The target is a DUF2691 domain-containing protein from Sporomusaceae.

Target sequence: MYRGIRFQIPNEYGKFIAGILEPIDCVNFEWRVDFHTEIWKSVNGKLGEELFPDSVIKGADFFDLINSNTYYLIFANIQAYPEGSTSQSRIHKYEDFIASECQIIMLVADSSYVDVYCKEPLLIEKMHENAKSKGFESLKYIDENDSRTGIFV

Starting minibinder sequence: MSAADERALALIRQFLTDEQIERLASGEATEEDVADLIALAAYLRYIRWHPEEFSPEEREAQVDAQEYLQDVLSESAWKVRKALFRRR

Predicted structure:
């Protein structure tokens, strides 16, 4: 059983969150941004403010932020919850994710390494096809035999 | 203290003295304390992304250490780290 996908993005400014999450209907989720996240907007060719102004972001605002800006990803732990979720459990490892209401987790480390965990199997396939079409390097599935259990950056 | 905390501190102490840990937890960290914490964080991150190079015991200690840092130390260190990055 697949848990998600893993790949590498270019170490550069861009709209890589929008590219990675293109198959996701982002407006239908509440997005939670872990405070270890370091993503900086590019403003007039210079490093600006952090991309996300809050730790909890409505789906429509999240969609607008990731599509309307150019940014530099360094670290990210970004989680999609169903609208109206009242869950406040921390997710530290894969088992916590499965027990939670969270549907999607995107981890980015060192501006290049990406893990995306997702509960919906058909969406995992769509995300894999999207990543392949965008030419993201080292693309592979994360399966149940994966030795990584930590959900952190 | 739990077995998980013991494993976490054993790993953390390879990078930080007890005095550094206390300063980081109390929000009185020096720049050197933050640099050492960043080195620790980089090591823990390396284990997360290259697990095949480590034993199951090392991976368990890494998760325990990361949980400890997230719960006790990491917010003040991350604030200082973000400030240093902004000065680039």
């Amino acid at each position: 059983m697949y848990r998600g996908i893993r790949f590498q993005i270019p170490n550069e400014y861009g709209k890589f969150i929008a590219g990675i999450l293109e198959p996701i209907d982002c407006v239908n989720f509440e997005w939670r941004v872990d405070f270890h996240t370091e993503i900086w907007k590019s403003v007039n060719g210079k490093l600006g403010e952090e991309l996300f102004p809050d730790s909890v972001i409505k789906g429509a605002d999240f969609f607008d932020l990731i599509n309307s800006n150019t940014y530099y990803l360094i670290f990210a732990n970004i989680q999609a919850y169903p609208e109206g979720s009242t869950s406040q459990s921390r997710i530290h490892k894969y088992e916590d994710f499965i027990a939670s209401e969270c549907q999607i987790i995107m981890l980015v480390a060192d501006s290049s390494y990406v893990d995306v965990y997702c509960k919906e199997p058909l969406l995992i396939e769509k995300m894999h096809e999207n990543a392949k079409s965008k030419g993201f390097e080292s693309l592979k599935y994360i399966d149940e035999n994966d030795s990584r259990t930590g959900i952190f950056v | 203290m739990s077995a998980a905390d013991e494993r976490a501190l054993a790993l953390i102490r390879q990078f930080l003295t007890d005095e550094q840990i206390e300063r980081l937890a109390s929000g009185e960290a020096t720049e050197e304390d933050v640099a050492d914490l960043i080195a620790l964080a980089a090591y823990l991150r390396y284990i997360r992304w290259h697990p095949e190079e480590f034993s199951p015991e090392e991976r368990e200690a890494q998760v325990d250490a990361q949980e400890y840092l997230q719960d006790v130390l990491s917010e003040s260190a991350w604030k200082v780290r973000k400030a240093l990055f902004r000065r680039r």

All structures and binding effects described here were computed rather than measured, and would need confirming by experiment.

With Q62E, in the binder's fourth helix, predicted binding stayed about the same. Neither the neutral glutamine nor the similarly sized, negatively charged glutamate gave a binder that could be placed reliably on the target, so the starting design was kept.

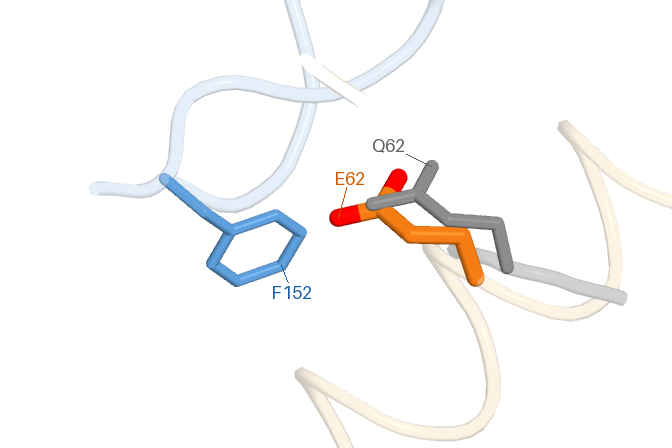
Q62E near target F152, with the old side chain in gray, the new one in orange and the target in blue. Each close-up shows one of several predicted models, with close polar atoms joined by dashes; the description keeps to bonds found in a majority of the models.

The same position was changed to alanine, Q62A, and the predicted outcome was an improvement. The binder now had a defined position on the target, with A62 just grazing target F152. So faint a contact does little to explain the gain, but this mutant became the best design so far.

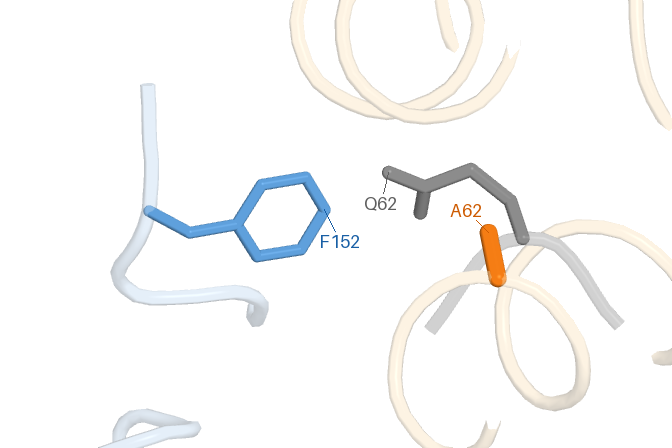
Q62A beside target F152.

Binding was next evaluated for A62H together with W78M, a pair that hurt it in the prediction. H62 rested against target F152, while M78, in helix 5, kept the tryptophan's contacts with target F35 and H36 and added E38. Elsewhere, however, binder P51 came away from target S147, and binder V63 from target K93. Neither mutation can be blamed alone, and both were dropped.

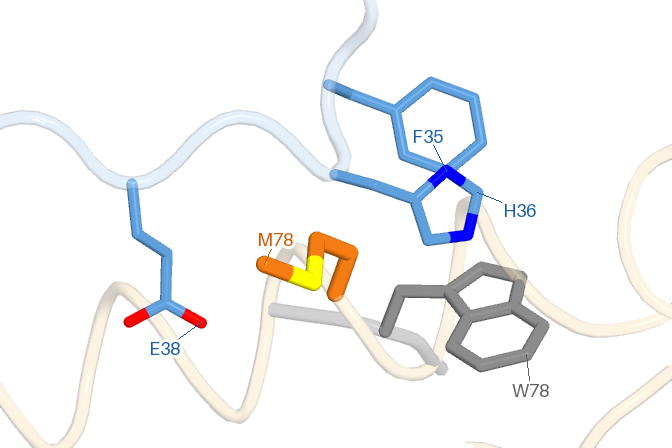
W78M with target F35, H36 and E38.

The E67A mutant was predicted to bind more strongly than the best design so far. This helix 4 position lay against target H92 both before and after, but binder D71, a turn along the helix, gained a hydrogen bond to that histidine. Trimming the glutamate may have given the aspartate better access. E67A was carried forward.

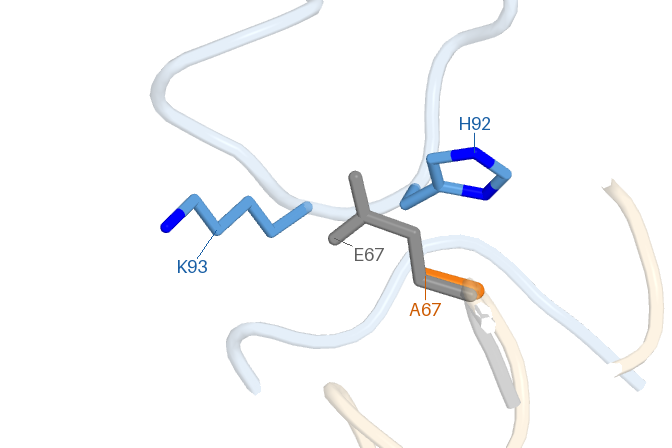
E67A with target H92 and K93.

With W49R, in helix 3, the modelled association improved. The tryptophan had lain against target L107, A109, Y113 and D115; the arginine kept Y113 and formed a salt bridge with target D110. The binder shifted, separating its R59 from target S147 and its V63 from target K93. The new charge pair may have outweighed those losses, and the mutation was kept.

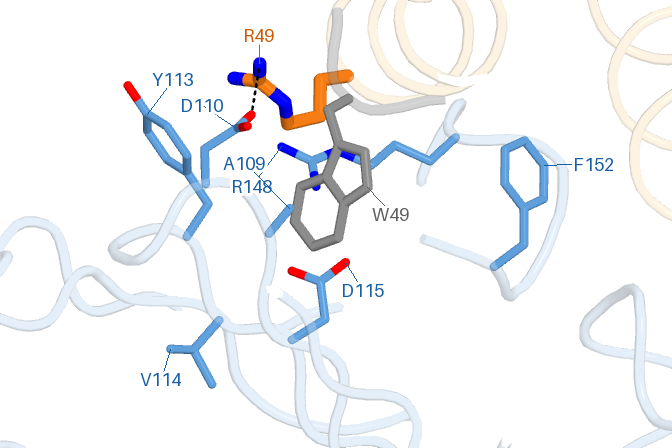
W49R among target A109, D110, Y113, D115 and R148.

A change in helix 5, R81L, brought a steep decline in predicted binding. The arginine had leaned on target E38 and formed a salt bridge with it. Leucine cannot pair with a charge, which may be why the mutant no longer had a reliable position on the target. R81 stayed.

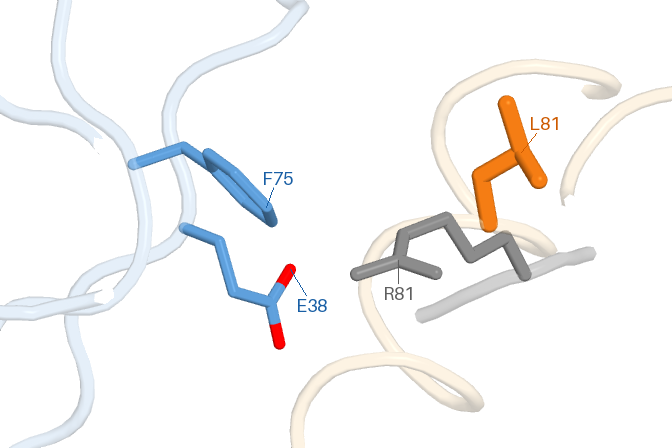
R81L with target E38 and F75.

Next door came V80L, which neither helped nor hurt computed binding. Neither valine nor leucine made lasting contact with the target, so the extra carbon presumably had nothing to grip. The valine was retained.

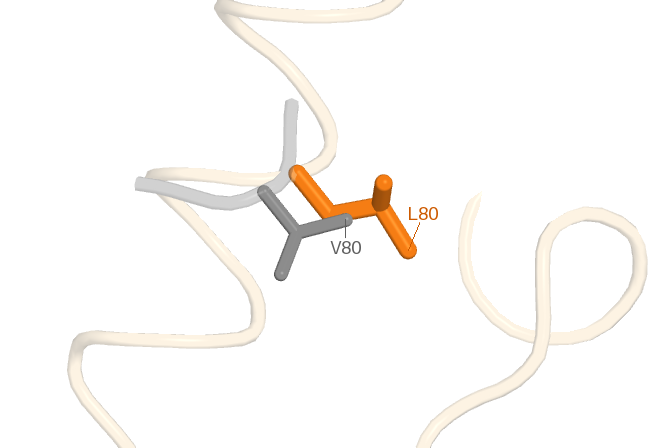
V80L, with no target residue near enough to draw.

The mutant carrying L44F and R48M, both in helix 3, was predicted to bind far more weakly than the best design so far. Both original residues had touched target F152. R48 had also made a salt bridge with target D115 and hydrogen bonds to target Y117 and the G150 backbone, despite the target's positive R6 and R148 nearby. The mutant could not be placed with confidence. Methionine's inability to replace those polar bonds is a plausible cause, though the bulkier F44 could also be responsible. Both mutations were discarded.

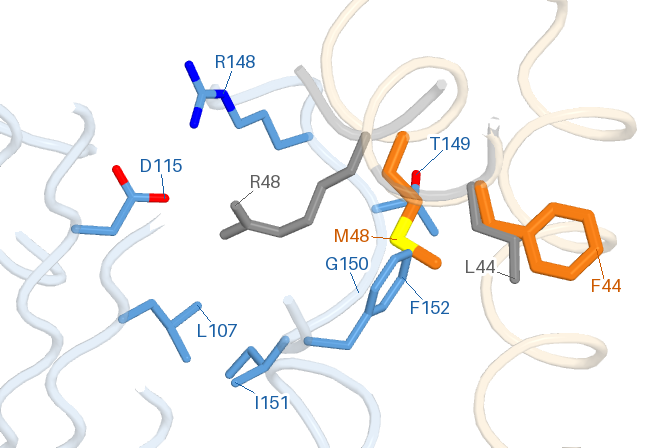
L44F and R48M laid onto the earlier design's pose, near target D115, R148, G150 and F152.

With R49Y, the predicted association strengthened. Tyrosine gave up the salt bridge to target D110 but nestled against target A109, Y113 and R148. Farther off, binder S74 gained contact with target F35 and a hydrogen bond to target H36. A single ring with a polar tip may suit this partly hydrophobic, partly charged patch better than tryptophan or arginine did. This became the best design so far.

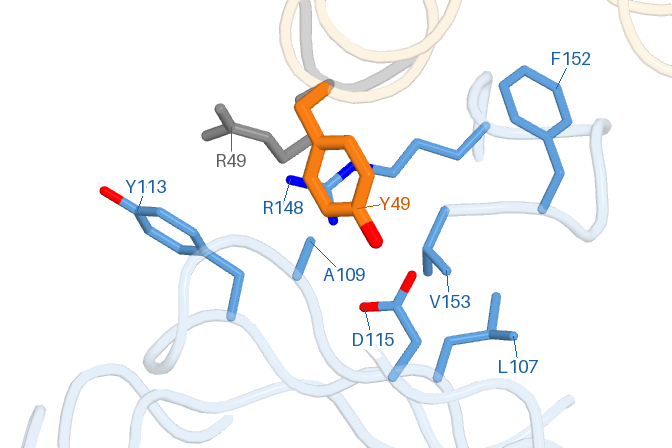
R49Y among target L107, A109, Y113 and R148.

That tyrosine was then changed to aspartate, Y49D, with essentially no change in predicted binding. The contacts with target A109, Y113 and R148 disappeared, and D49 found no steady partner. The binder also sat differently on the target, so the tie says little about how aspartate would fit the tyrosine's site. Y49 was kept.

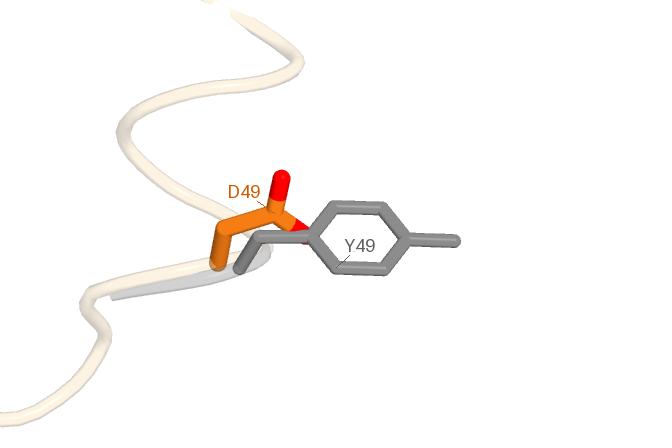
Y49D with the old binder laid onto the new pose and no target residue close enough to show.

Binding was evaluated for R45I, in helix 3, which hurt it badly in the model. The arginine had touched target F75 and V153 and hydrogen-bonded to the V153 backbone. Isoleucine, whose side chain cannot make that bond, lay against target F75 and Y113 as the binder shifted. Binder Y49 gained contact with target R6 and a hydrogen bond to D115, and binder Q66 bonded to the V153 backbone. But binder R48 moved away from target R6, Y117 and F152, suggesting that the shift cost more than it gained. R45 stayed.

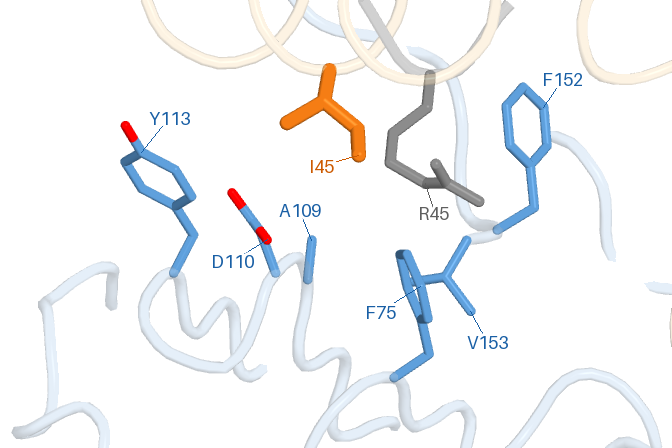
R45I with target F75, Y113, F152 and V153.

The R48Q mutant was predicted to bind about as strongly as the best design so far. The arginine's whole network, including target D115, Y117, G150 and F152, was gone, and glutamine made no persistent contact. The binder adopted a different pose, which may have compensated, though these contacts do not show how. The mutation was not adopted.

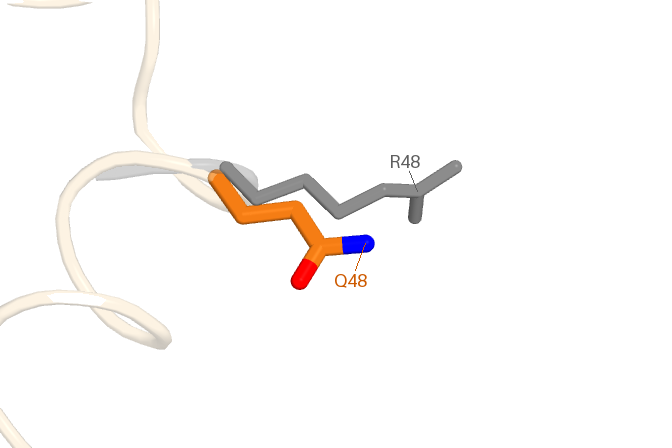
R48Q with the old binder overlaid on the new pose and no target residue within drawing range.

With A62Y, the modelled association held about level. Tyrosine lost the alanine's light touch on target F152, while binder Q70 lost a hydrogen bond to target D34 and binder S74 parted from target F35. A large residue was thus tolerated here, so small size alone seems not to explain alanine's earlier gain. A62 remained.

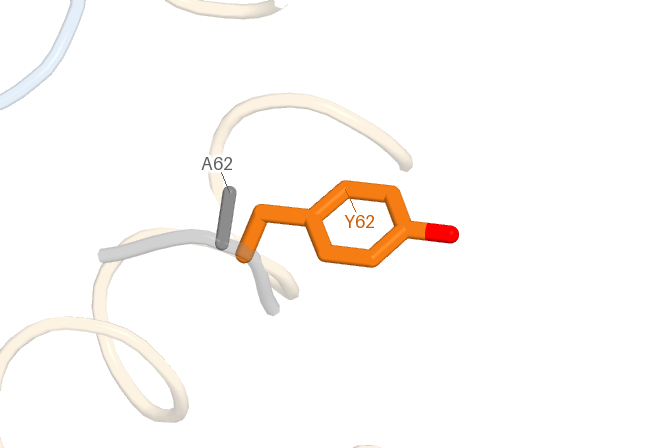
A62Y, with no target residue close enough to appear.

Two changes were made together, Q66N in helix 4 and W78L in helix 5, and predicted binding hardly moved. N66 still touched target F152. L78 kept target F35 but lost the tryptophan's contact with H36 and hydrogen bond to E38. Binder R45, Q70 and S74 also lost hydrogen bonds to the target's V153 backbone, D34 and H36, respectively. The contacts do not explain why this cost so little. Neither mutation was carried forward.

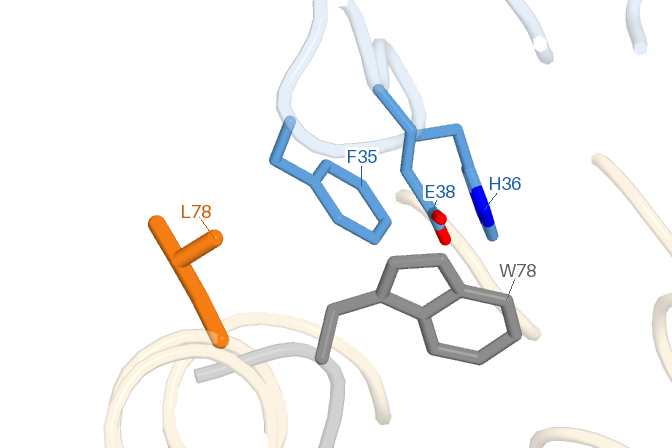
W78L with target F35, H36 and E38.

Evaluated next was R48Y, which sharply weakened predicted binding. Tyrosine hydrogen-bonded to target D115 and Y117 and still lay against target R148, G150 and F152, with its own backbone bonding to R148. Missing were the D115 salt bridge and the hydrogen bonds to the G150 and F152 backbones. A residue occupying this site seems to need arginine's charge or its spread of hydrogen bond donors. R48 was retained.

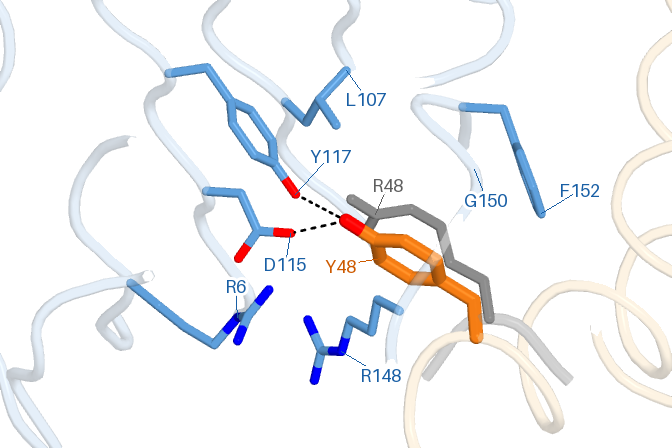
R48Y among target R6, D115, Y117, R148, G150 and F152.

The mutant combining Q70D and E75R, both in helix 4, was predicted to bind more strongly than the best design so far. D70 kept the glutamine's contact with target F35 and hydrogen bond to H92, but exchanged bonds to target D34 and R90 for one to H36, while sitting near the like-charged D34. R75 lost the glutamate's contact with target F35 and found no stable replacement. Elsewhere, binder L44 met target F152, binder V63 met target H92, and binder D64 formed a salt bridge with target K93, although binder D71 lost its bond to H92 and binder S74 let go of F35 and H36. The gain may reflect this wider resettling and cannot be assigned to either mutation alone. Both were kept.

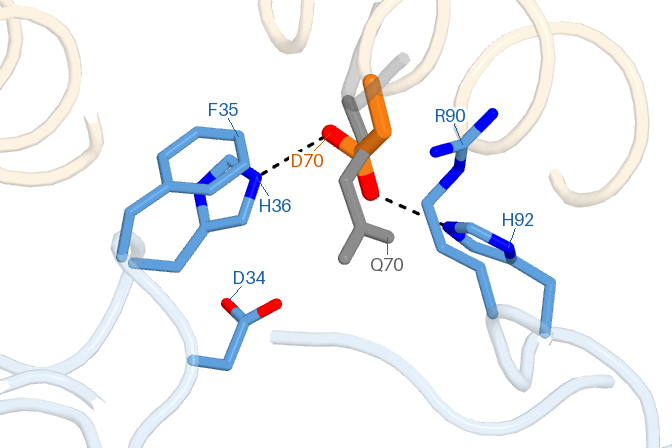
Q70D with target D34, F35, H36, R90 and H92.

That mutant was the best design overall. It differed from the start by W49Y, Q62A, E67A, Q70D and E75R, had a confidently modelled interface, and was predicted to bind far better.

Final sequence: MSAADERALALIRQFLTDEQIERLASGEATEEDVADLIALAAYLRYIRYHPEEFSPEEREAAVDAQAYLDDVLSRSAWKVRKALFRRR

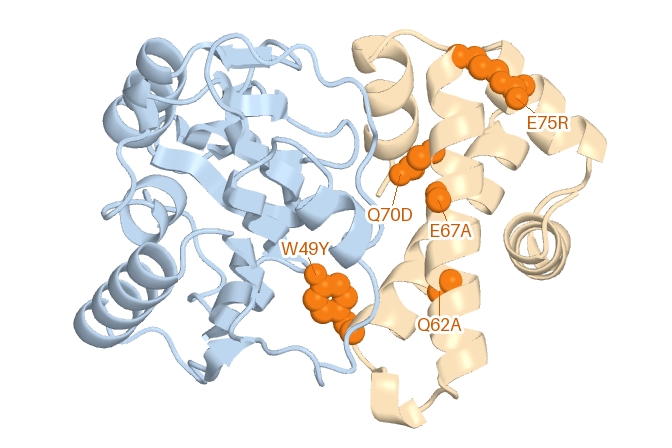
The whole final complex, with the target in pale blue, the binder in pale orange and side chains that differ from the start as orange spheres.

For this target, the predictions favor arginine at binder positions 45, 48 and 81. In the final complex, R45 lay on target F75, R48 tied together target D115, Y117 and nearby backbone, and R81 rested on target F35, having earlier paired with E38. Hydrophobic or aromatic replacements at these positions are the main thing to avoid, since every mutant carrying one fared far worse. At binder position 49, the predictions favor tyrosine against target A109, Y113 and R148. Glutamine at 48 and aspartate at 49 kept pace, but only in different poses.

Along binder helix 4, they favor alanine over glutamine or glutamate at 62, and alanine over glutamate at 67, facing target H92. Aspartates also featured in the best design: D64 and D71 paired with target K93 and R90, and D70, tested only alongside R75, bonded to target H36 and H92. In helix 5, binder W78 and F85 covered target F35, though leucine at 78 was tolerated alongside Q66N, while the binder's positive K82 and R86 paired with target E50. Adding bulk at binder positions 62 or 80, where it found no steady partner, brought no predicted benefit.